# Stepwise changes to a minibinder against a DUF1330 domain-containing protein

The target was a DUF1330 domain-containing protein from Pseudomonadota, or possibly one domain of it.

Target sequence: MPAYMIVEVETTDEALMAEYRKHTPGLVAKFGGKFIVRGGKTRTLEGGWTPPRVVVLEFPSYEAAEKFYESPEYKPVLEMRLKAGKSKAILVDGHSG

Starting binder sequence: SDEEEERMLERQAAALRQQIRQLMEQFMSGSGDSEALSARIGKLLSMISALKERLEEVRRRQQ

Backbone model:
């Protein structure tokens, strides 16, 4: 059953964030994931929630998403994002239809 | 001068970013000691953060 990683990002260092973004497609794919949303247009509908950039990753399972996020391979890549901006991220299980 | 310091700090930050790029290529290729490369990348990232704080201070003095 698929699971999703939802990331909200405010970039404060464009050059470092660009370097981060170079490495994520290959690494995400290595763990069976794919980008569902990658900085697409957003529109606030209610609640004053205005993230500047949203990323949604789909993984084949919650465990696969956890393995990606906690992997030694992702660690320095993640540190780049955390230094390049402010972000919030959650894992959420998918709905089985 | 503040202008000279600003240019120096910008050059240092660019050099650190280039070093991070080179280390990331090694890390992603699987060459060498991945744990050591990861730690070195983390240290360089901390150095960039410190440089950015200093740049902000210098730029404020120019306003």
């Amino acid at each position: 059953m698929p699971a999703y990683m939802i990331v909200e990002v405010e970039t404060t260092d464009e050059a470092l964030m660009a370097e981060y973004r170079k490495h994520t497609p290959g690494l995400v794919a290595k763990f069976g994931g794919k980008f569902i949303v990658r900085g697409g247009k957003t529109r606030t509908l209610e609640g004053g929630w205005t993230p500047p950039r949203v990323v949604v990753l789909e993984f084949p399972s919650y465990e696969a998403a956890e393995k990606f996020y906690e992997s030694p391979e992702y660690k320095p890549v993640l540190e780049m994002r955390l230094k390049a901006g402010k972000s919030k991220a959650i894992l959420v299980d998918g709905h089985s239809g | 001068s503040d202008e000279e310091e600003e240019r120096m700090l910008e050059r240092q930050a660019a050099a650190l970013r280039q070093q991070i790029r080179q280390l990331m290529e090694q890390f992603m290729s699987g060459s060498g000691d991945s744990e050591a490369l990861s730690a070195r990348i983390g240290k360089l990232l901390s150095m960039i953060s410190a440089l950015k704080e200093r740049l902000e201070e210098v730029r404020r003095r120019q306003q």

All structures and binding outcomes described here were computed predictions, and none was measured experimentally.

## Step 1

The binder was changed from M to A at position 24 and S to W at position 38. M24 had rested against target H23 and M80, and S38 against target P76. With these changes, predicted binding was far poorer, and the starting design remained the running best. No reliable bound arrangement emerged. Alanine may have left a cavity, or tryptophan may have crowded the interface.

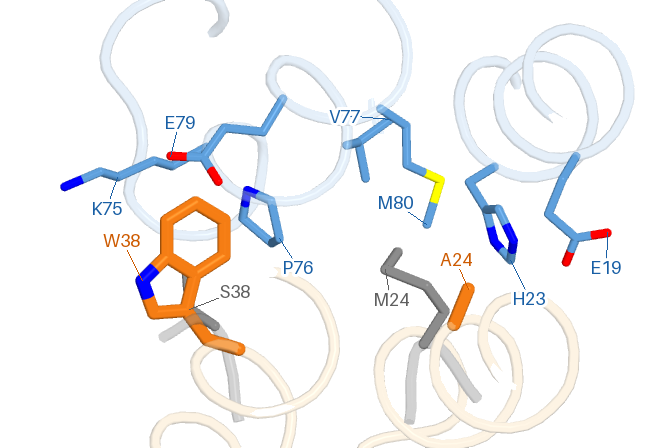
M to A at position 24 and S to W at position 38 near target H23, P76 and M80, with old side chains gray, new ones orange and target residues blue. These views use one predicted model apiece and draw its polar contacts as dashes; the discussion ignores those that don't recur across predictions.

## Step 2

The changes were L to F at position 45 and S to N at position 49. L45 had nestled among target L16, E79, M80 and K83, while S49 only grazed K83. Predicted binding fell steeply, and the pair was dropped. The binder could not be placed with confidence, perhaps because a rigid ring fitted badly in the leucine's space.

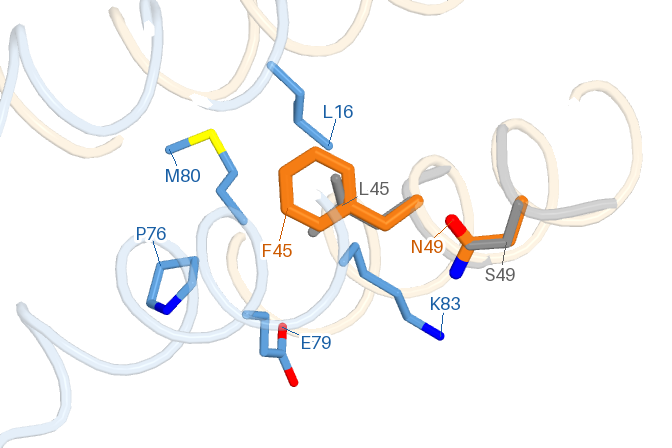
L to F at position 45 and S to N at position 49, overlaid on the earlier pose near target L16, M80 and K83.

## Step 3

This step combined F to M at position 27 with G to N at position 42. F27 had lain against target E73 and P76, and G42 had brushed target E79. The variant was expected to bind much less strongly and was discarded.

M27 kept both partners, N42 lightly touched target P76 and E79, and binder I20 and M24 gained nonpolar contacts. However, binder R17 and K52 lost their salt bridges to target D13, and K52 lost its hydrogen bond to the target K83 backbone. The binder may have shifted at the expense of these polar links.

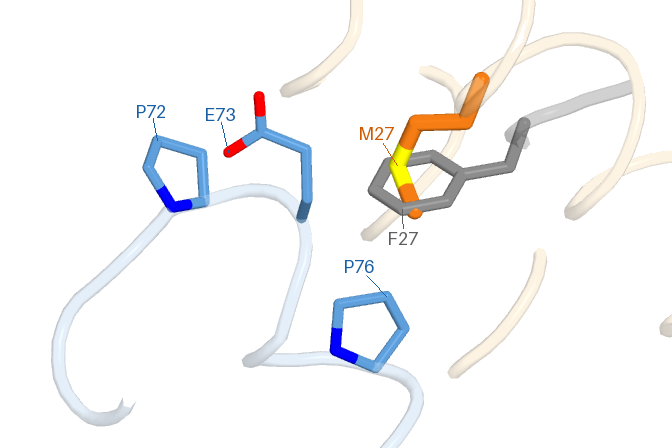
F to M at position 27 beside target P72, E73 and P76.

## Step 4

Next came L to Q at position 45 and K to L at position 52. L45 had sat against target L16, E79, M80 and K83, while K52 had linked to target D13 and the K83 backbone. Modelling suggested far poorer binding, and neither change was kept. No dependable complex was obtained, possibly because one change made a hydrophobic contact polar while the other removed a charge pair.

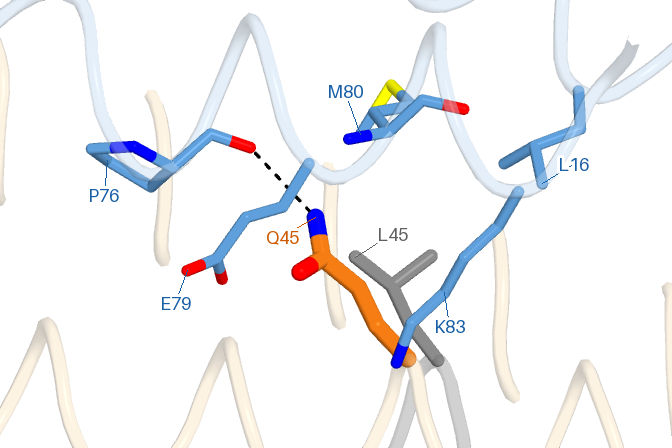
L to Q at position 45 among target L16, E79, M80 and K83.

## Step 5

The changes were R to H at position 17 and S to D at position 49. R17 had formed a salt bridge with target D13 and touched A15, while S49 had skimmed target K83. Binding was predicted to be comparable, so the running best stood. H17 hydrogen-bonded to target D13 and contacted A15 and L16, and D49 formed a salt bridge with target K83. One charge pair may have made up for the other.

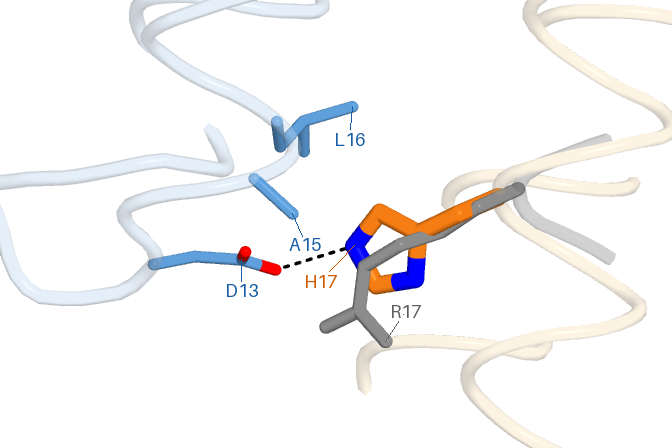
R to H at position 17 near target D13, A15 and L16.

## Step 6

This step paired S to H at position 38 with L to K at position 45. S38 had touched target P76, and L45 the patch around target L16 and M80. Computed binding dropped sharply, and both were set aside. The binding arrangement was uncertain, but burying a charge against nonpolar side chains would plausibly be costly.

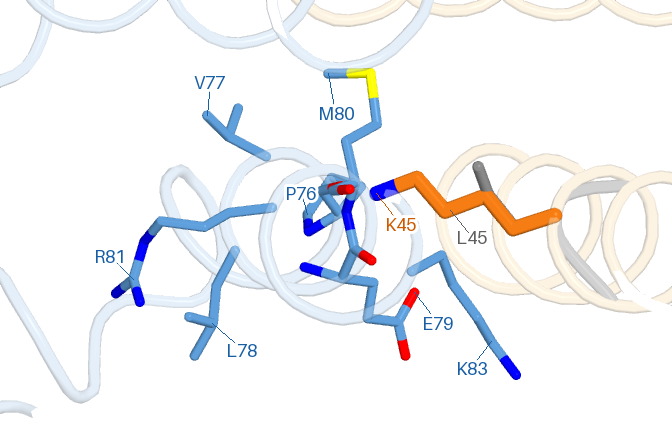
L to K at position 45, overlaid on the earlier pose near target E79, M80 and K83.

## Step 7

The binder received L to V at position 45 and S to T at position 49. Both old residues had reached target K83, S49 only faintly, and L45 had also met target L16, E79 and M80. The variant was expected to bind far more weakly and was not kept. No convincing placement resulted. Although hydrophobic, valine may have been too short, and both new residues are β-branched, which helices tend to disfavor.

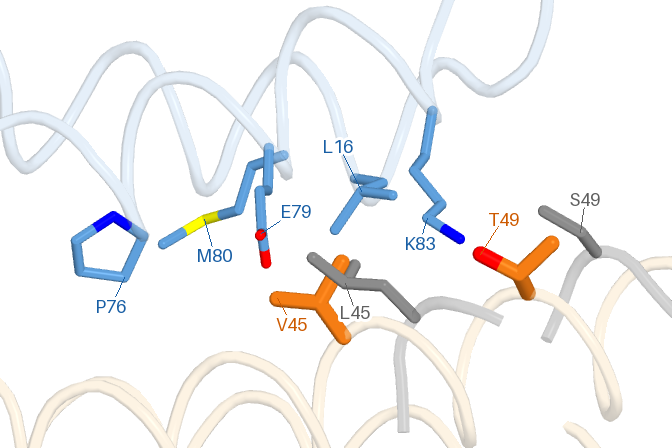
L to V at position 45 and S to T at position 49 near target L16, M80 and K83.

## Step 8

Here L to F at position 45 accompanied I to N at position 48. L45 had occupied the site by target L16 and M80, and I48 had grazed target D13. Calculations pointed to much poorer binding, and the pair was rejected. The complex could not be modelled reliably. The phenylalanine shared with step 2 was a likely cause, although it was never tested alone.

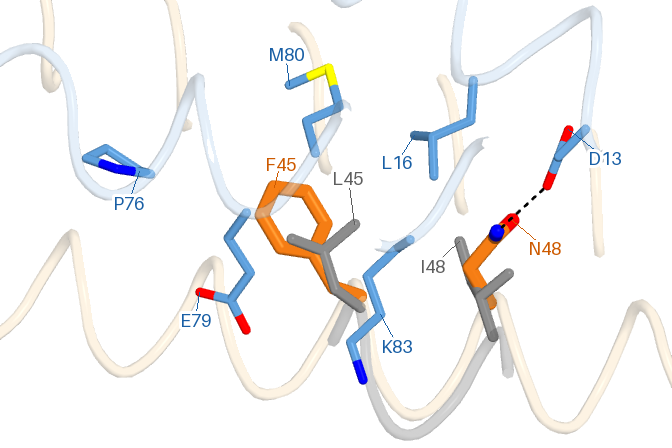
L to F at position 45 and I to N at position 48 near target D13, L16, M80 and K83.

## Step 9

The changes were F to I at position 27 and K to E at position 52. F27 had contacted target E73 and P76, and K52 had bonded to target D13 and the K83 backbone. Predicted binding was far poorer, leaving the starting design in place. No trustworthy contacts could be assigned. Glutamate may have repelled target D13, and isoleucine may have covered less surface than the ring.

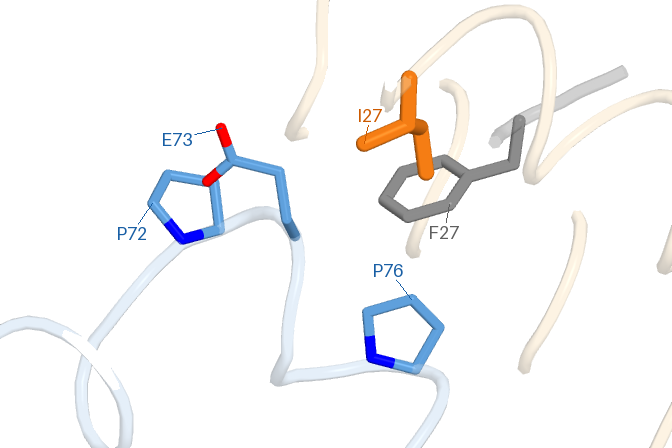
F to I at position 27 beside target P72, E73 and P76.

## Step 10

This step combined E to L at position 10 with G to S at position 42. E10 had made no consistent target contact, and G42 had brushed target E79. Predicted binding rose, and the variant became the running best.

S42 hydrogen-bonded to target E79, L10 stayed out of steady contact, and binder S38 lost its packing against target P76. The new bond, together with replacing a flexible glycine within a helix, could explain the gain, though a contribution from L10 was not excluded.

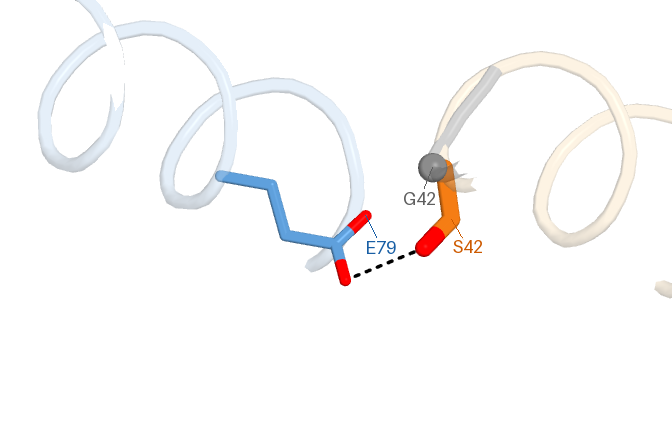
G to S at position 42 beside target E79.

## Step 11

The new running best received M to N at position 24 and I to R at position 48. In the starting complex, M24 had met target H23 and M80, and I48 had skimmed target D13. Much weaker binding was expected, and both changes were dropped. The binder had no well-defined placement. As in step 1, losing methionine's long nonpolar side chain may have mattered.

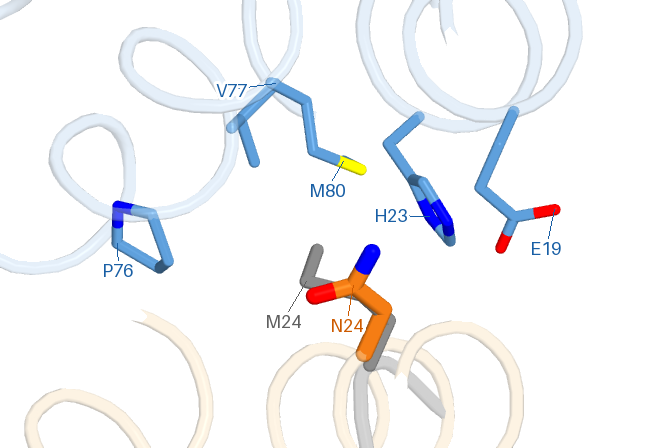
M to N at position 24, overlaid on the earlier pose near target H23 and M80.

## Step 12

The changes were R to Y at position 17 and M to F at position 28. R17 had engaged target D13 and A15, and M28 target H23 and L27. Modelling suggested essentially unchanged binding, so neither was adopted. Y17 hydrogen-bonded to target D13 and lay against it and L16, while F28 met target H23 and V77. Gained and lost contacts may have balanced.

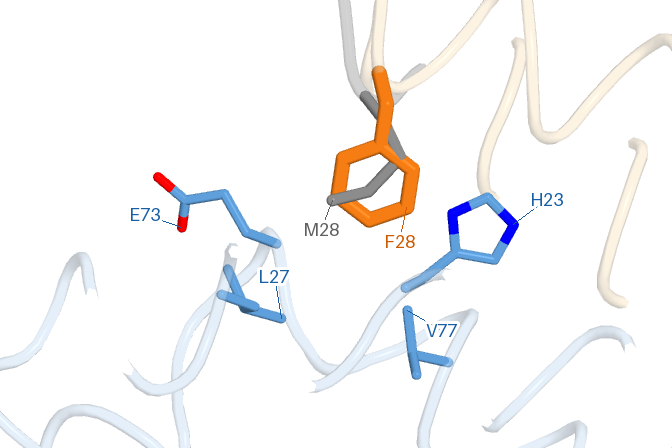
M to F at position 28 near target H23, L27 and V77.

## Step 13

Here M to F at position 28 accompanied K to R at position 52. M28 had touched target H23 and L27, and K52 had bonded to target D13 and the K83 backbone. Predicted binding was similar, and the running best was retained.

F28 added target V77 to its partners. R52 lost the lysine's bonds, instead touching target D13 and hydrogen-bonding to the T12 backbone. Binder R21 gained a salt bridge to target E19 but approached the like-charged K22, so these effects possibly cancelled.

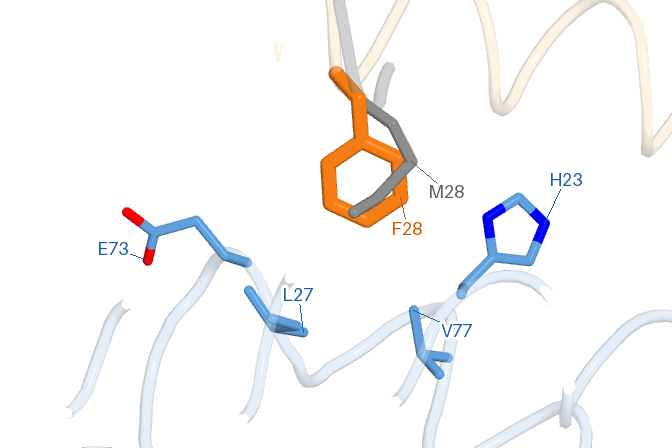
M to F at position 28 among target H23, L27, E73 and V77.

## Step 14

Next came R to N at position 17 and R to Y at position 21. R17 had paired with target D13 and touched A15, and R21 had leaned on target E19. Computed binding declined, and the variant was discarded. Y21 still met E19, but N17 had no stable partner, suggesting that asparagine was too short to hold target D13.

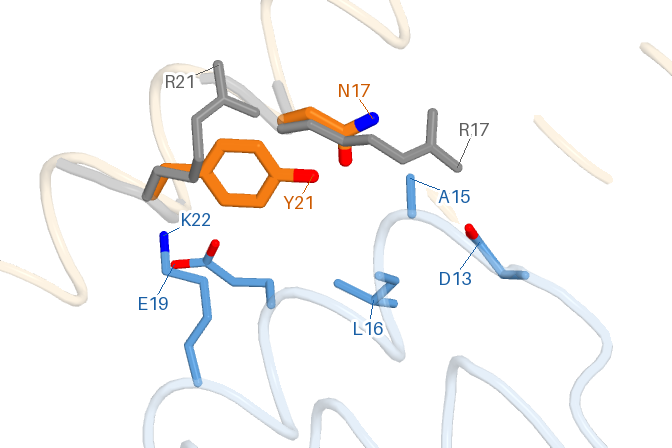
R to N at position 17 and R to Y at position 21 near target D13, A15 and E19.

## Step 15

The changes were S to A at position 29 and R to Q at position 40, where neither residue had steadily touched the target. The variant was expected to bind about as strongly and was not carried forward. The new residues also lacked lasting contacts, which probably explained the tolerance.

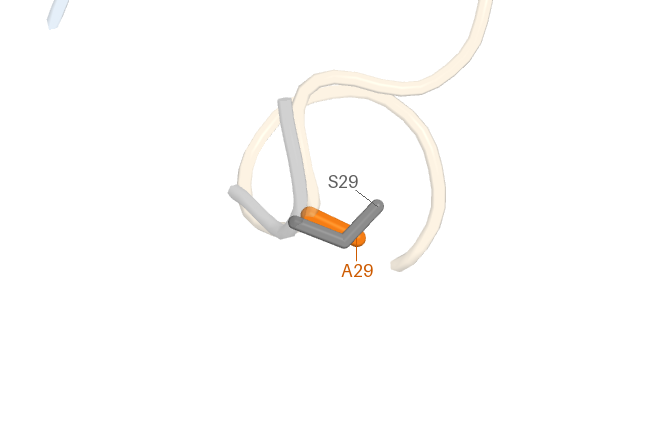
S to A at position 29, with no target residue near enough to be drawn.

## Step 16

This step paired L to A at position 44 with S to N at position 46. L44 had lacked a steady target partner, and S46 had grazed target K83. Modelling suggested better binding, and both changes entered the running best. N46 hydrogen-bonded to K83, while A44 made no regular contact. The longer amide plausibly reached the lysine better, although the two changes were not separated.

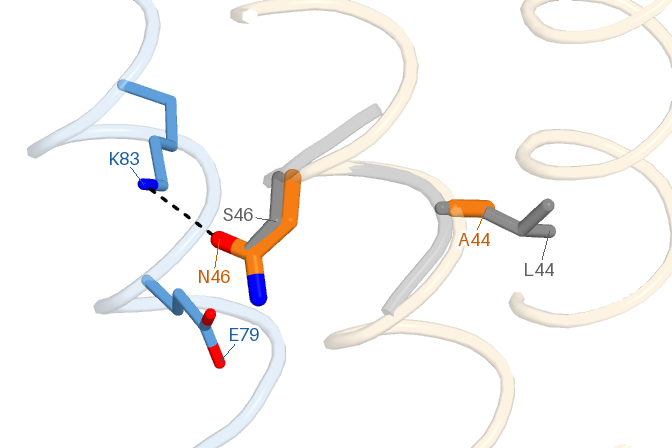
L to A at position 44 and S to N at position 46, with target E79 and K83.

## Step 17

The binder received R to Y at position 17 and I to L at position 48. R17 had held its salt bridge to target D13 and touched A15, while I48 by then had no persistent contact. Predicted binding was better, and this became the running best.

Y17 hydrogen-bonded to target D13 and rested against it and A15, and L48 lightly touched target D13 and L16. Because tyrosine had brought no net gain in step 12, the benefit may have depended on L48 or on other differences between the two designs.

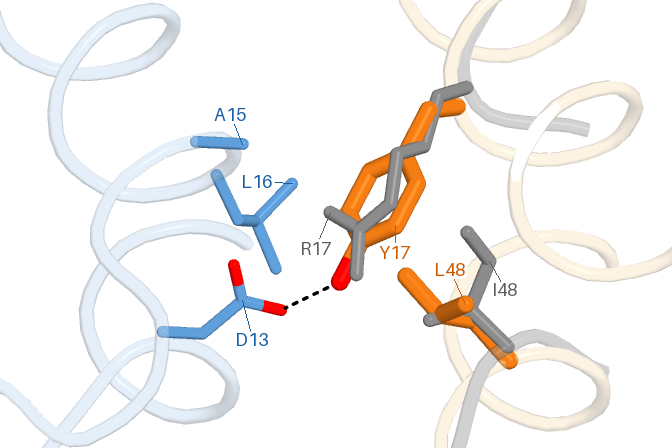
R to Y at position 17 and I to L at position 48 near target D13, A15 and L16.

## Step 18

The changes were S to A at position 38 and I to G at position 41. S38 had skimmed target K75 and P76, and I41 had pressed against P76. Predicted binding went down, and neither was kept. G41 lost that contact, although binder A38 and M24 now met P76. Glycine probably removed useful hydrophobic bulk and may have loosened the helix.

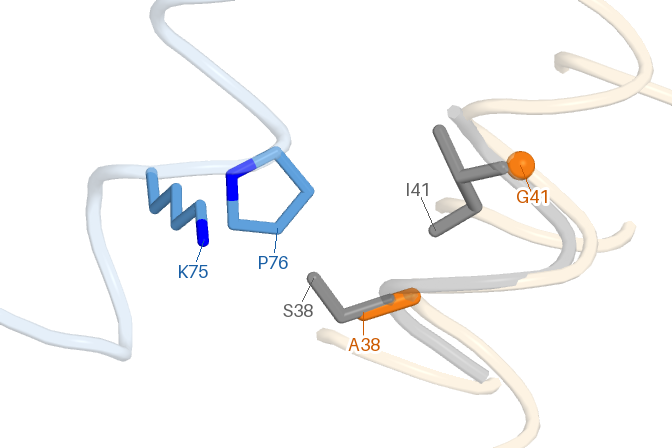
S to A at position 38 and I to G at position 41 near target K75 and P76.

## Step 19

This step combined I to V at position 20 with R to H at position 21. I20 had brushed target L16 and M80, and R21 had rested on target E19. The variant was expected to bind about equally well and was not adopted. V20 kept the same faint contacts, and H21 added a hydrogen bond to E19. The contacts did not explain why that bond brought no gain.

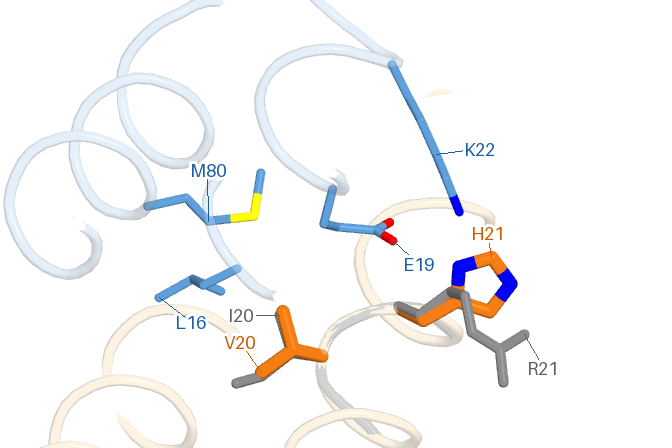
I to V at position 20 and R to H at position 21 near target L16, E19 and M80.

## Final design and predicted preferences

The best design overall came from step 17 and was predicted to bind far better than the start. It carried L10, Y17, S42, A44, N46 and L48, and its interface was modelled with confidence.

Final binder sequence: SDEEEERMLLRQAAALYQQIRQLMEQFMSGSGDSEALSARISKALNMLSALKERLEEVRRRQQ

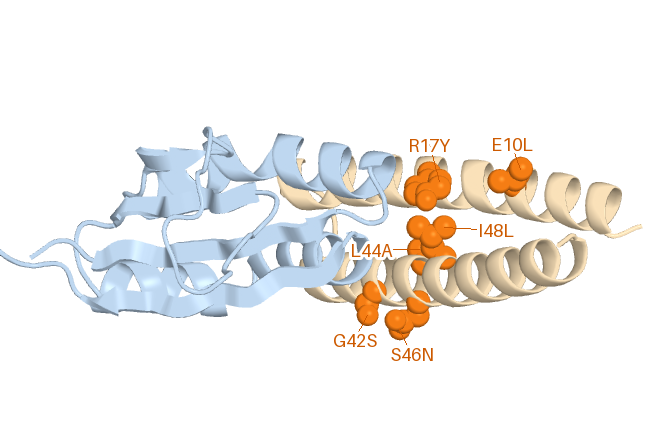
The whole final complex, with the target pale blue, the binder pale orange and side chains differing from the start as orange spheres.

The predictions favored a hydrophobic center spread over both binder helices. On the first, M24 met target H23 and M80, F27 met target E73 and P76, and M28 met target H23. On the second, I41 covered target P76, and L45 lay against target L16, E79 and M80. Around this center, they favored polar side chains that reached the target's charges: binder Y17 and K52 for D13, binder S42 for E79, and binder N46 for K83. Binder position 17 accommodated arginine, histidine or tyrosine, and positions 20, 28, 29 and 40 tolerated the replacements tried.

Because changes came in pairs, the role of each remained an inference. With that limit, the predictions argued against replacing binder L45, even with phenylalanine or valine, and against shortening M24, removing the ring of F27 or reducing I41 to glycine. They also disfavored asparagine at position 17 and loss of the positive charge at position 52, the two binder positions that held target D13.